Engineer: A glutamate on one of the target's helices is ringed by side chains from both chains of our antibody Fv. The target is a HEAT repeat domain-containing protein from Chloroflexota.

Target sequence: MMTDNVNKLEYLLKQLNHVITSMRYSAARALGEYGDPAAIEPLLQTLKNDPVPAVRDAARIALLELGVDPTFAD

Starting Fv: VH: QVQLQQSGAEVKKPGESLKISCKGSGYSFTSYSIGWVRQMPGKGLEWMGIIYPYYSHTRYSPSFQGQVTISADKSISTAYMQWSSLKASDTAMYYCARLPMTNPEDDYSNPRRYFDIWGQGTMVTVSS VL: DIQMTQSPSTLSASVGDRVTITCRASQSISNYLAWYQQKPGKAPKLLIYQASKLQSGVPSRFSGSESGTEFTLTISSLQPDDFATYYCQQYYIFPFTFGQGTKLEIK

Structure prediction before any mutation:
Amino acid sequence: MMTDNVNKLEYLLKQLNHVITSMRYSAARALGEYGDPAAIEPLLQTLKNDPVPAVRDAARIALLELGVDPTFAD
Amino acid sequence: QVQLQQSGAEVKKPGESLKISCKGSGYSFTSYSIGWVRQMPGKGLEWMGIIYPYYSHTRYSPSFQGQVTISADKSISTAYMQWSSLKASDTAMYYCARLPMTNPEDDYSNPRRYFDIWGQGTMVTVSS
Amino acid sequence: DIQMTQSPSTLSASVGDRVTITCRASQSISNYLAWYQQKPGKAPKLLIYQASKLQSGVPSRFSGSESGTEFTLTISSLQPDDFATYYCQQYYIFPFTFGQGTKLEIK
Repeated sequence: MMTDNVNKLEYLLKQLNHVITSMRYSAARALGEYGDPAAIEPLLQTLKNDPVPAVRDAARIALLELGVDPTFAD
Repeated sequence: QVQLQQSGAEVKKPGESLKISCKGSGYSFTSYSIGWVRQMPGKGLEWMGIIYPYYSHTRYSPSFQGQVTISADKSISTAYMQWSSLKASDTAMYYCARLPMTNPEDDYSNPRRYFDIWGQGTMVTVSS
Repeated sequence: DIQMTQSPSTLSASVGDRVTITCRASQSISNYLAWYQQKPGKAPKLLIYQASKLQSGVPSRFSGSESGTEFTLTISSLQPDDFATYYCQQYYIFPFTFGQGTKLEIK
């Protein structure tokens, strides 16, 4: 149970850096839906640095769900 | 002063619709989230869902997904909860409460998803 | 879902007593834990956030601590105004969940 949750979080965090855009997008959305605050710093990096606007938007929504005001990047 | 003002108590019959409101004042409404909490008579607190008015984005507790609609009108600083068809089991006190948001430039490592200011509550009674 | 279990369910105490209320999480939640006070007929009021941080305007006789998945709310010297029901809430992951409450009654 606990190991499954840690593995899911670690898996999704790794997928934020995937070479495939759809994997990064899905990871960002899943991290926000999961709600673990450990994703905040990685998602801030995605919001700031990801070359694809859709992935940056996914990170923005995920950060919002994690209680972080994403409007500073706008 | 920061305040959440909820609409007045409601007495309804099963099958009727209802929309209750939560108006924020004394702060920047779109800089905070609004959560909804149910308290059934004599019972504890249950988180129902949250709305982020800036983006009109909602997240529901699985227990309430499909049971209610949460919405907001940021032009009048108001959040809403809505039932399309009330049941007797919807009889409860309903609170709105705001959740602070963390500015990543100031304190990004410490999310604030607790309820810092609460509305006074709206009692909804559903009976034949 | 993370279950939050409070104990005791009811606590009787006298003015001036030191009281403790505990809340256990069913898994690690770091320090993402809040405590609320609710008086009959009134909305809850935030007391403690981040397990141990006192909300502005809350008397210093209230304090919070944590050890693993166990969290404690302490009132160092009970005052008449403190008779209420207390709830913990985790905000670590969705869905957010509350403890079932601890009713603190005057003896």

Analyst: That glutamate is E65, numbering sequentially along each chain. All structures and binding effects here are computed, not measured, and may be mistaken.

Engineer: Heavy-chain Y55 lies against target R60, I61, L64 and P70, and light-chain Y92 touches P37 and hydrogen-bonds to D36. Would Y55→S with Y92→D improve the binder?

Analyst: Probably not; it looks far worse, with no reliable pose. Serine gives up a broad ring, and aspartate may repel target D36; either could be responsible.

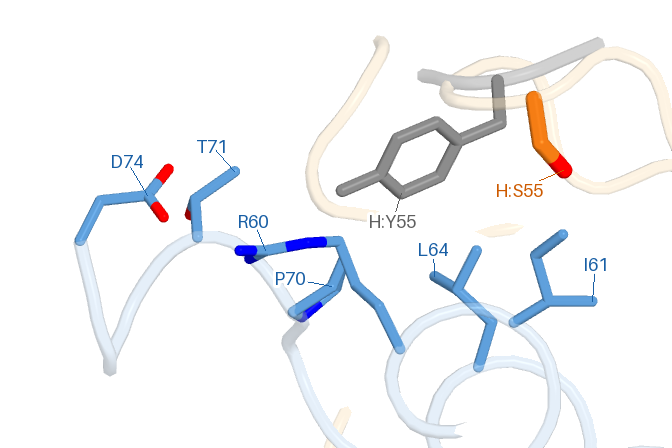
Heavy-chain Y55→S near target R60, I61, L64 and P70, with the old side chain gray, the new orange and target residues blue. Throughout, dashed lines are the polar contacts of just the one model drawn; the text follows the consensus of the predictions, so the two can differ.

Engineer: Next come heavy-chain Y52→F, R59→N and R113→G, with light-chain Y92→N. Y52 and R113 hydrogen-bond to target E65's backbone, R59 forms a salt bridge with E65, and Y92 bonds to D36. Which ranks higher, mutant or start?

Analyst: The start is predicted to bind far more strongly. The mutant has no dependable placement, perhaps because so many polar contacts change together.

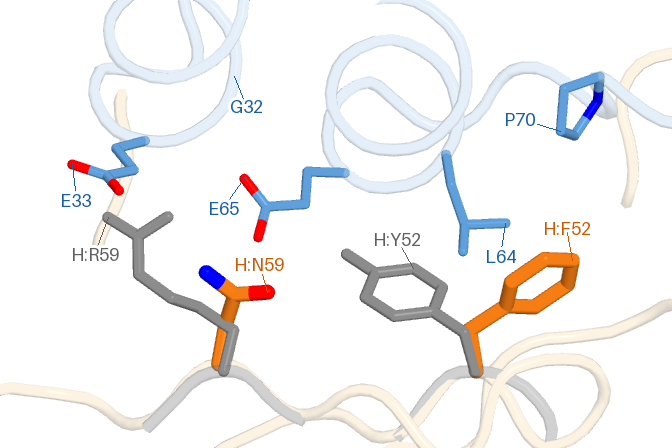
Heavy-chain R59→N and Y52→F, overlaid on the earlier pose, near target E33, L64 and E65.

Engineer: What happens to affinity with heavy-chain S28→D, Y52→H, R113→Q and D116→N? S28 and D116 make no steady contact; Y52 touches target L64 and E65, and R113 bonds to the G35 and E65 backbones.

Analyst: Predicted affinity falls steeply, and the pose is uncertain. Positions 52 and 113 are the natural suspects, though neither is isolated.

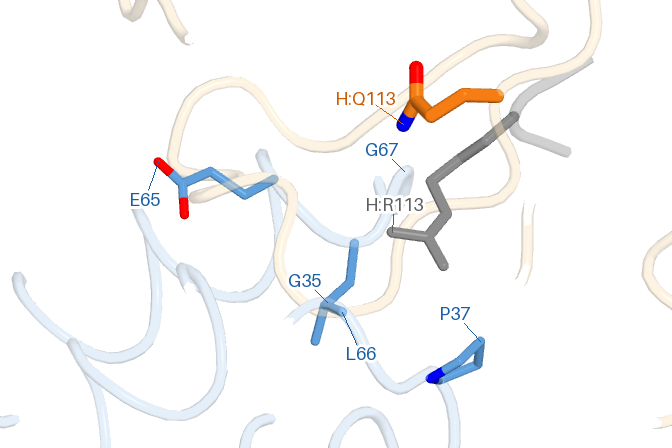
Heavy-chain R113→Q, overlaid on the earlier pose, near target G35, E65, L66 and G67.

Engineer: Light-chain Y32, in CDR-L1, rests on target P37. Would Y32→D help?

Analyst: Probably not; it looks worse and has no trustworthy pose. Aromatic rings stack well on proline, whereas a short, charged aspartate likely leaves it uncovered.

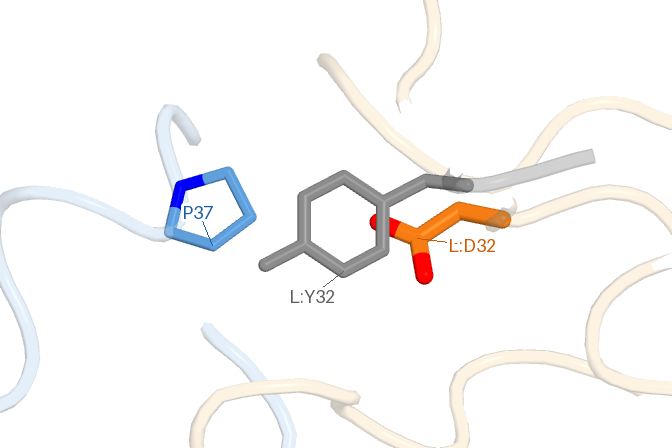
Light-chain Y32→D beside target P37.

Engineer: In light-chain CDR-L3, Y92 contacts target D36 and P37, and F94 contacts G35 and E65. Rank Y92→S with F94→H against the start.

Analyst: The mutant appears stronger and becomes the working design. H94 hydrogen-bonds to the target backbone at G32, E33 and E65, and pairs backbone-to-backbone with Y34. S92 only grazes the target, and heavy-chain R59 loses its bond to E33's backbone. A ring with polar nitrogens plausibly suits this backbone, though the mutations come together.

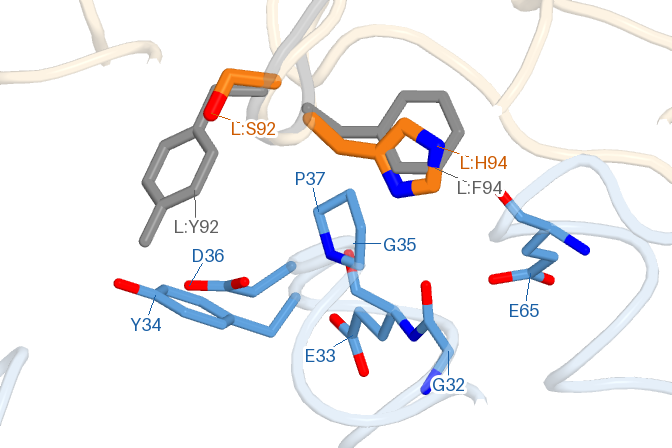
Light-chain F94→H and Y92→S near target G32 through P37 and E65.

Engineer: Heavy-chain M101 covers target L64 and G67 through D69, and T102 pairs with the G67 and D69 backbones. Light-chain I93 touches target Y34 and D36, with S92 alongside. What do M101→L, T102→I, S92→H and I93→L do?

Analyst: Predicted affinity rises, so all are carried forward. I102 keeps the pairing and adds nonpolar contact with target V68, a possible source of the gain. L101 loses L64, heavy-chain Y108 loses its firm contact with E41, and the light-chain contacts hardly change.

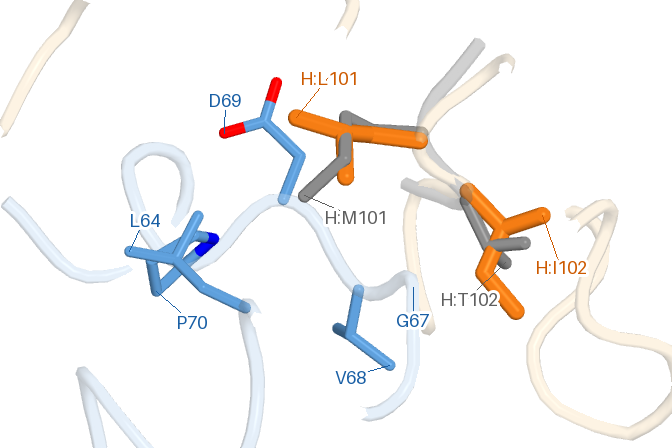
Heavy-chain M101→L and T102→I near target L64 and G67 through P70.

Engineer: Heavy-chain L101, in CDR-H3, sits against target G67, V68 and D69. Would L101→P be better?

Analyst: Probably not; it looks far worse. Proline retains only D69, the pose shifts, heavy-chain Y54 leaves target T71, and light-chain H94 loses its pairing with Y34. Proline's rigid ring may distort the loop beside the backbone bonds of I102.

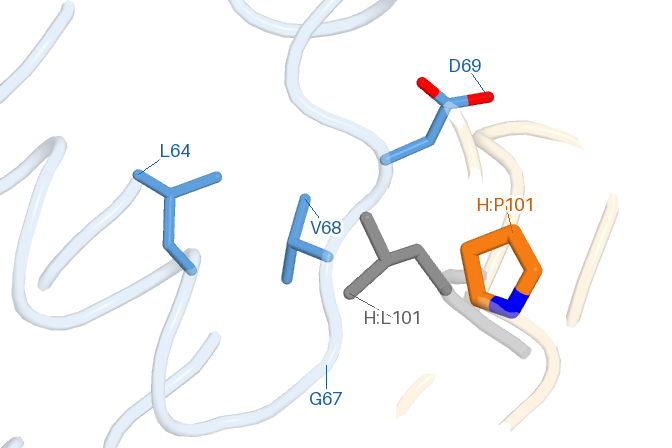
Heavy-chain L101→P near target L64, G67, V68 and D69.

Engineer: Heavy-chain Y108 now only brushes target I40 and E41, while P111 contacts P37 and I40. How does Y108→H with P111→I rank?

Analyst: The mutant appears stronger and replaces the working design. H108 settles against target I40 and E41, and I111 keeps the proline's partners. The smaller ring may fit this helix better, or isoleucine may cover its nonpolar face more fully.

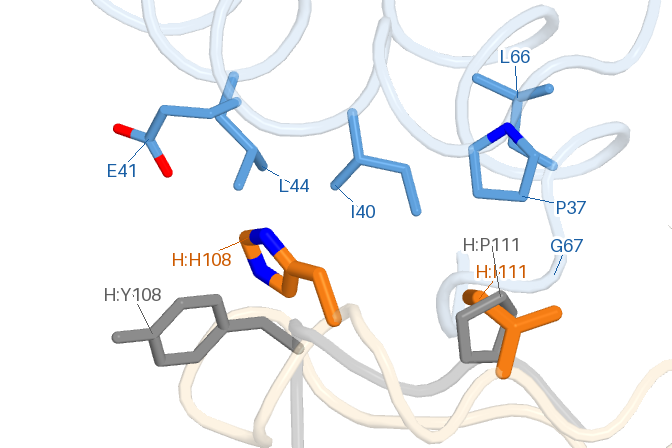
Heavy-chain P111→I and Y108→H near target P37, I40, E41 and L44.

Engineer: Heavy-chain Y54 touches target T71, and L101 now touches L64, G67 and D69. Describe the effect of Y54→F with L101→F.

Analyst: Predicted affinity holds about steady, so the working design stays. F101 adds target V68, but F54 makes no lasting contact, heavy-chain Y55 loses P70 and light-chain H92 loses D36. Gains and losses may cancel.

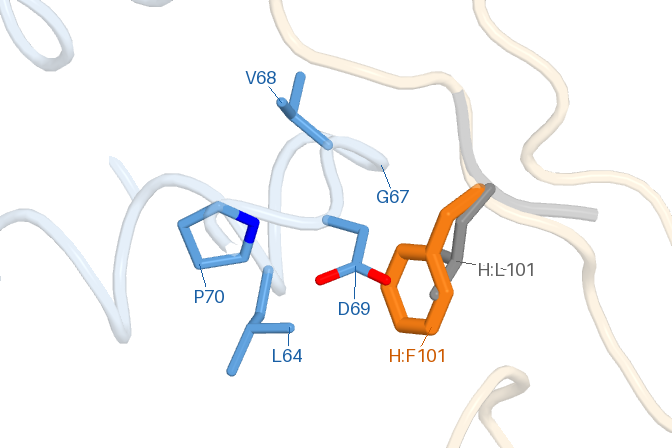
Heavy-chain L101→F near target L64 and G67 through P70.

Engineer: Heavy-chain R59, in CDR-H2, touches target E33 and has that salt bridge with E65. Would R59→L improve things?

Analyst: Probably, yes, and it joins the working design. L59 lies against target E65, and light-chain H94 gains contact with Y34. An exposed salt bridge often earns little after shedding water, and E65 still has heavy-chain H57 as a polar partner, so nonpolar cover may be worth more.

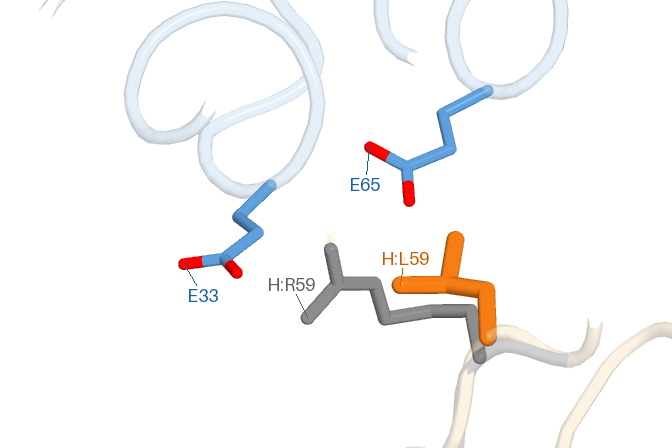
Heavy-chain R59→L near target E33 and E65.

Engineer: Heavy-chain I102 pairs with target G67 and D69 and touches V68; R113 bonds to the G35 and E65 backbones. Rank I102→V with R113→Q against the working design.

Analyst: The working design is predicted to bind more strongly. V102 keeps the same contacts and light-chain H92 gains target P37, but Q113 loses the G35 bond. Glutamine probably lacks the reach to bridge both stretches, though the smaller valine could also contribute.

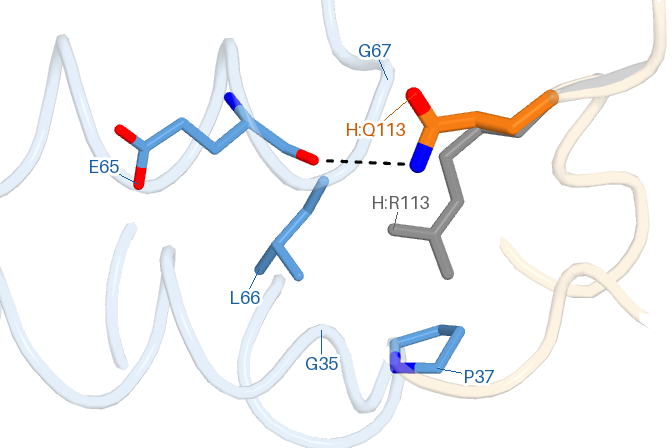
Heavy-chain R113→Q near target G35, E65, L66 and G67.

Engineer: Heavy-chain Y52 rests on target L64, and light-chain L93 on N5, Y34 and D36. How does affinity respond to Y52→V with L93→Y?

Analyst: Predicted affinity falls. Both keep their partners, so direct contacts don't explain it. Elsewhere, heavy-chain R113 loses its bond to target E65 and Y55 loses P70, which may outweigh gains at heavy-chain P104 and light-chain H92.

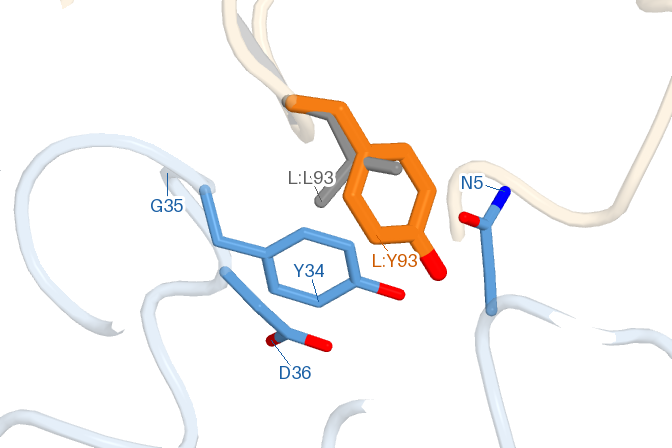
Light-chain L93→Y near target N5, Y34, G35 and D36.

Engineer: Heavy-chain L59 touches target E65, and light-chain H94 bonds to the backbone of G32, E33, Y34 and E65. Would L59→I with H94→F help?

Analyst: Probably not; it looks worse. I59 still touches target E65 and light-chain H92 gains a bond to D36, but of histidine's bonds F94 keeps only the Y34 pairing. That again suggests the ring nitrogens matter, though isoleucine may share the blame.

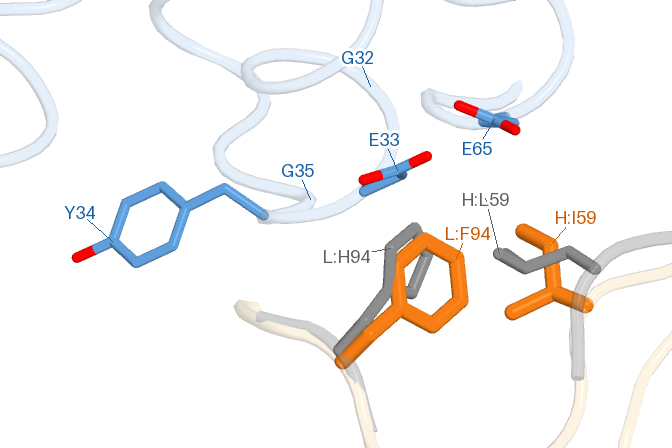
Light-chain H94→F and heavy-chain L59→I near target G32 through G35 and E65.

Engineer: Heavy-chain Y52 and Y55 both contact target L64; Y55 now also touches P70 and hydrogen-bonds to D69 and T71. Where does Y52→R with Y55→R rank?

Analyst: The working design is expected to bind far more strongly, and the mutant finds no convincing pose. Paired positive charges probably suit nonpolar L64 poorly, especially near target R60.

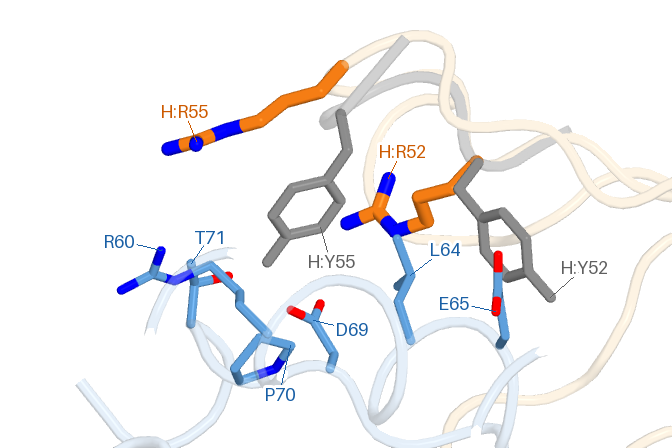
Heavy-chain Y55→R and Y52→R, overlaid on the earlier pose, near target R60, L64, E65 and P70.

Engineer: Heavy-chain Y55 has those same contacts, while E105 has no steady ones. What follows from Y55→Q with E105→F?

Analyst: Predicted affinity is about unchanged, and the working design stays. Q55 keeps only target L64, and F105 skims F72. Either tyrosine's extra contacts are worth little, or the phenylalanine compensates.

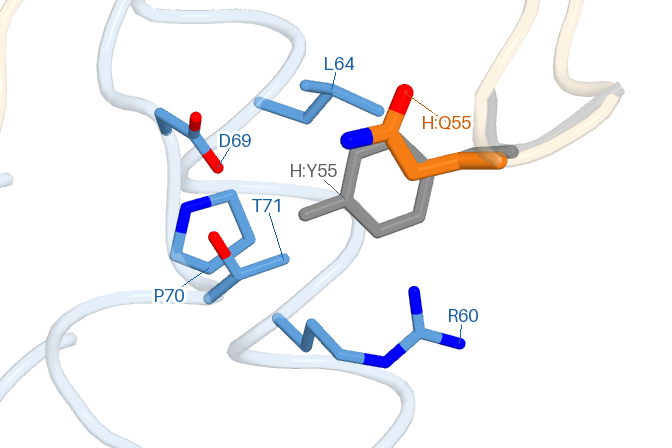
Heavy-chain Y55→Q near target R60, L64, D69, P70 and T71.

Engineer: Which design comes out best, and what does this target want?

Analyst: The working design, which is predicted to bind far better than the start, with a confidently modelled interface. It carries heavy-chain R59→L, M101→L, T102→I, Y108→H and P111→I, and light-chain Y92→H, I93→L and F94→H.

Final Fv: VH: QVQLQQSGAEVKKPGESLKISCKGSGYSFTSYSIGWVRQMPGKGLEWMGIIYPYYSHTLYSPSFQGQVTISADKSISTAYMQWSSLKASDTAMYYCARLPLINPEDDHSNIRRYFDIWGQGTMVTVSS VL: DIQMTQSPSTLSASVGDRVTITCRASQSISNYLAWYQQKPGKAPKLLIYQASKLQSGVPSRFSGSESGTEFTLTISSLQPDDFATYYCQQYHLHPFTFGQGTKLEIK

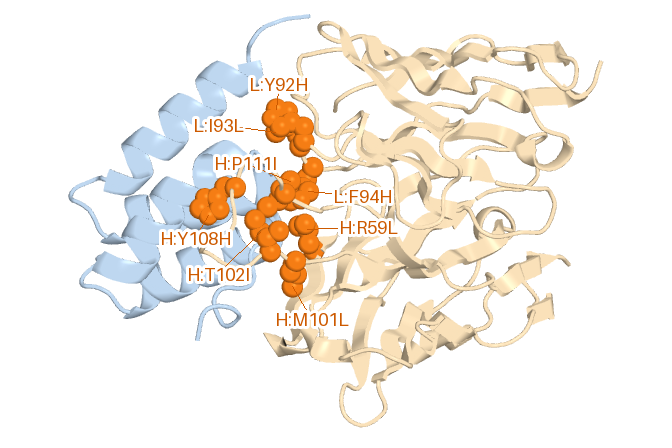
The final complex, with the target pale blue, the binder pale orange and side chains that differ from the start as orange spheres.

Analyst: The predictions favor hydrogen bonds to the target's backbone, surrounded by nonpolar cover. Light-chain H94 and heavy-chain R113 supply polar groups that link the stretch around target G35 to E65, while heavy-chain I102 pairs with G67 and D69. At E65 itself, heavy-chain H57 offers a hydrogen bond, and leucine at 59 is preferred to arginine.

For cover, they favor light-chain Y32 over target P37, heavy-chain H108 and I111 along I40, and heavy-chain Y52 over L64, although Y52 never changes alone. Heavy-chain 101 appears to accept leucine or phenylalanine, and 55 tyrosine or perhaps glutamine.

They most clearly disfavor proline at heavy-chain 101 and aspartate at light-chain 32. From combined mutants, they also warn against shortening heavy-chain R113, losing the polar ring at light-chain 94, and placing arginines at heavy-chain 52 and 55 together.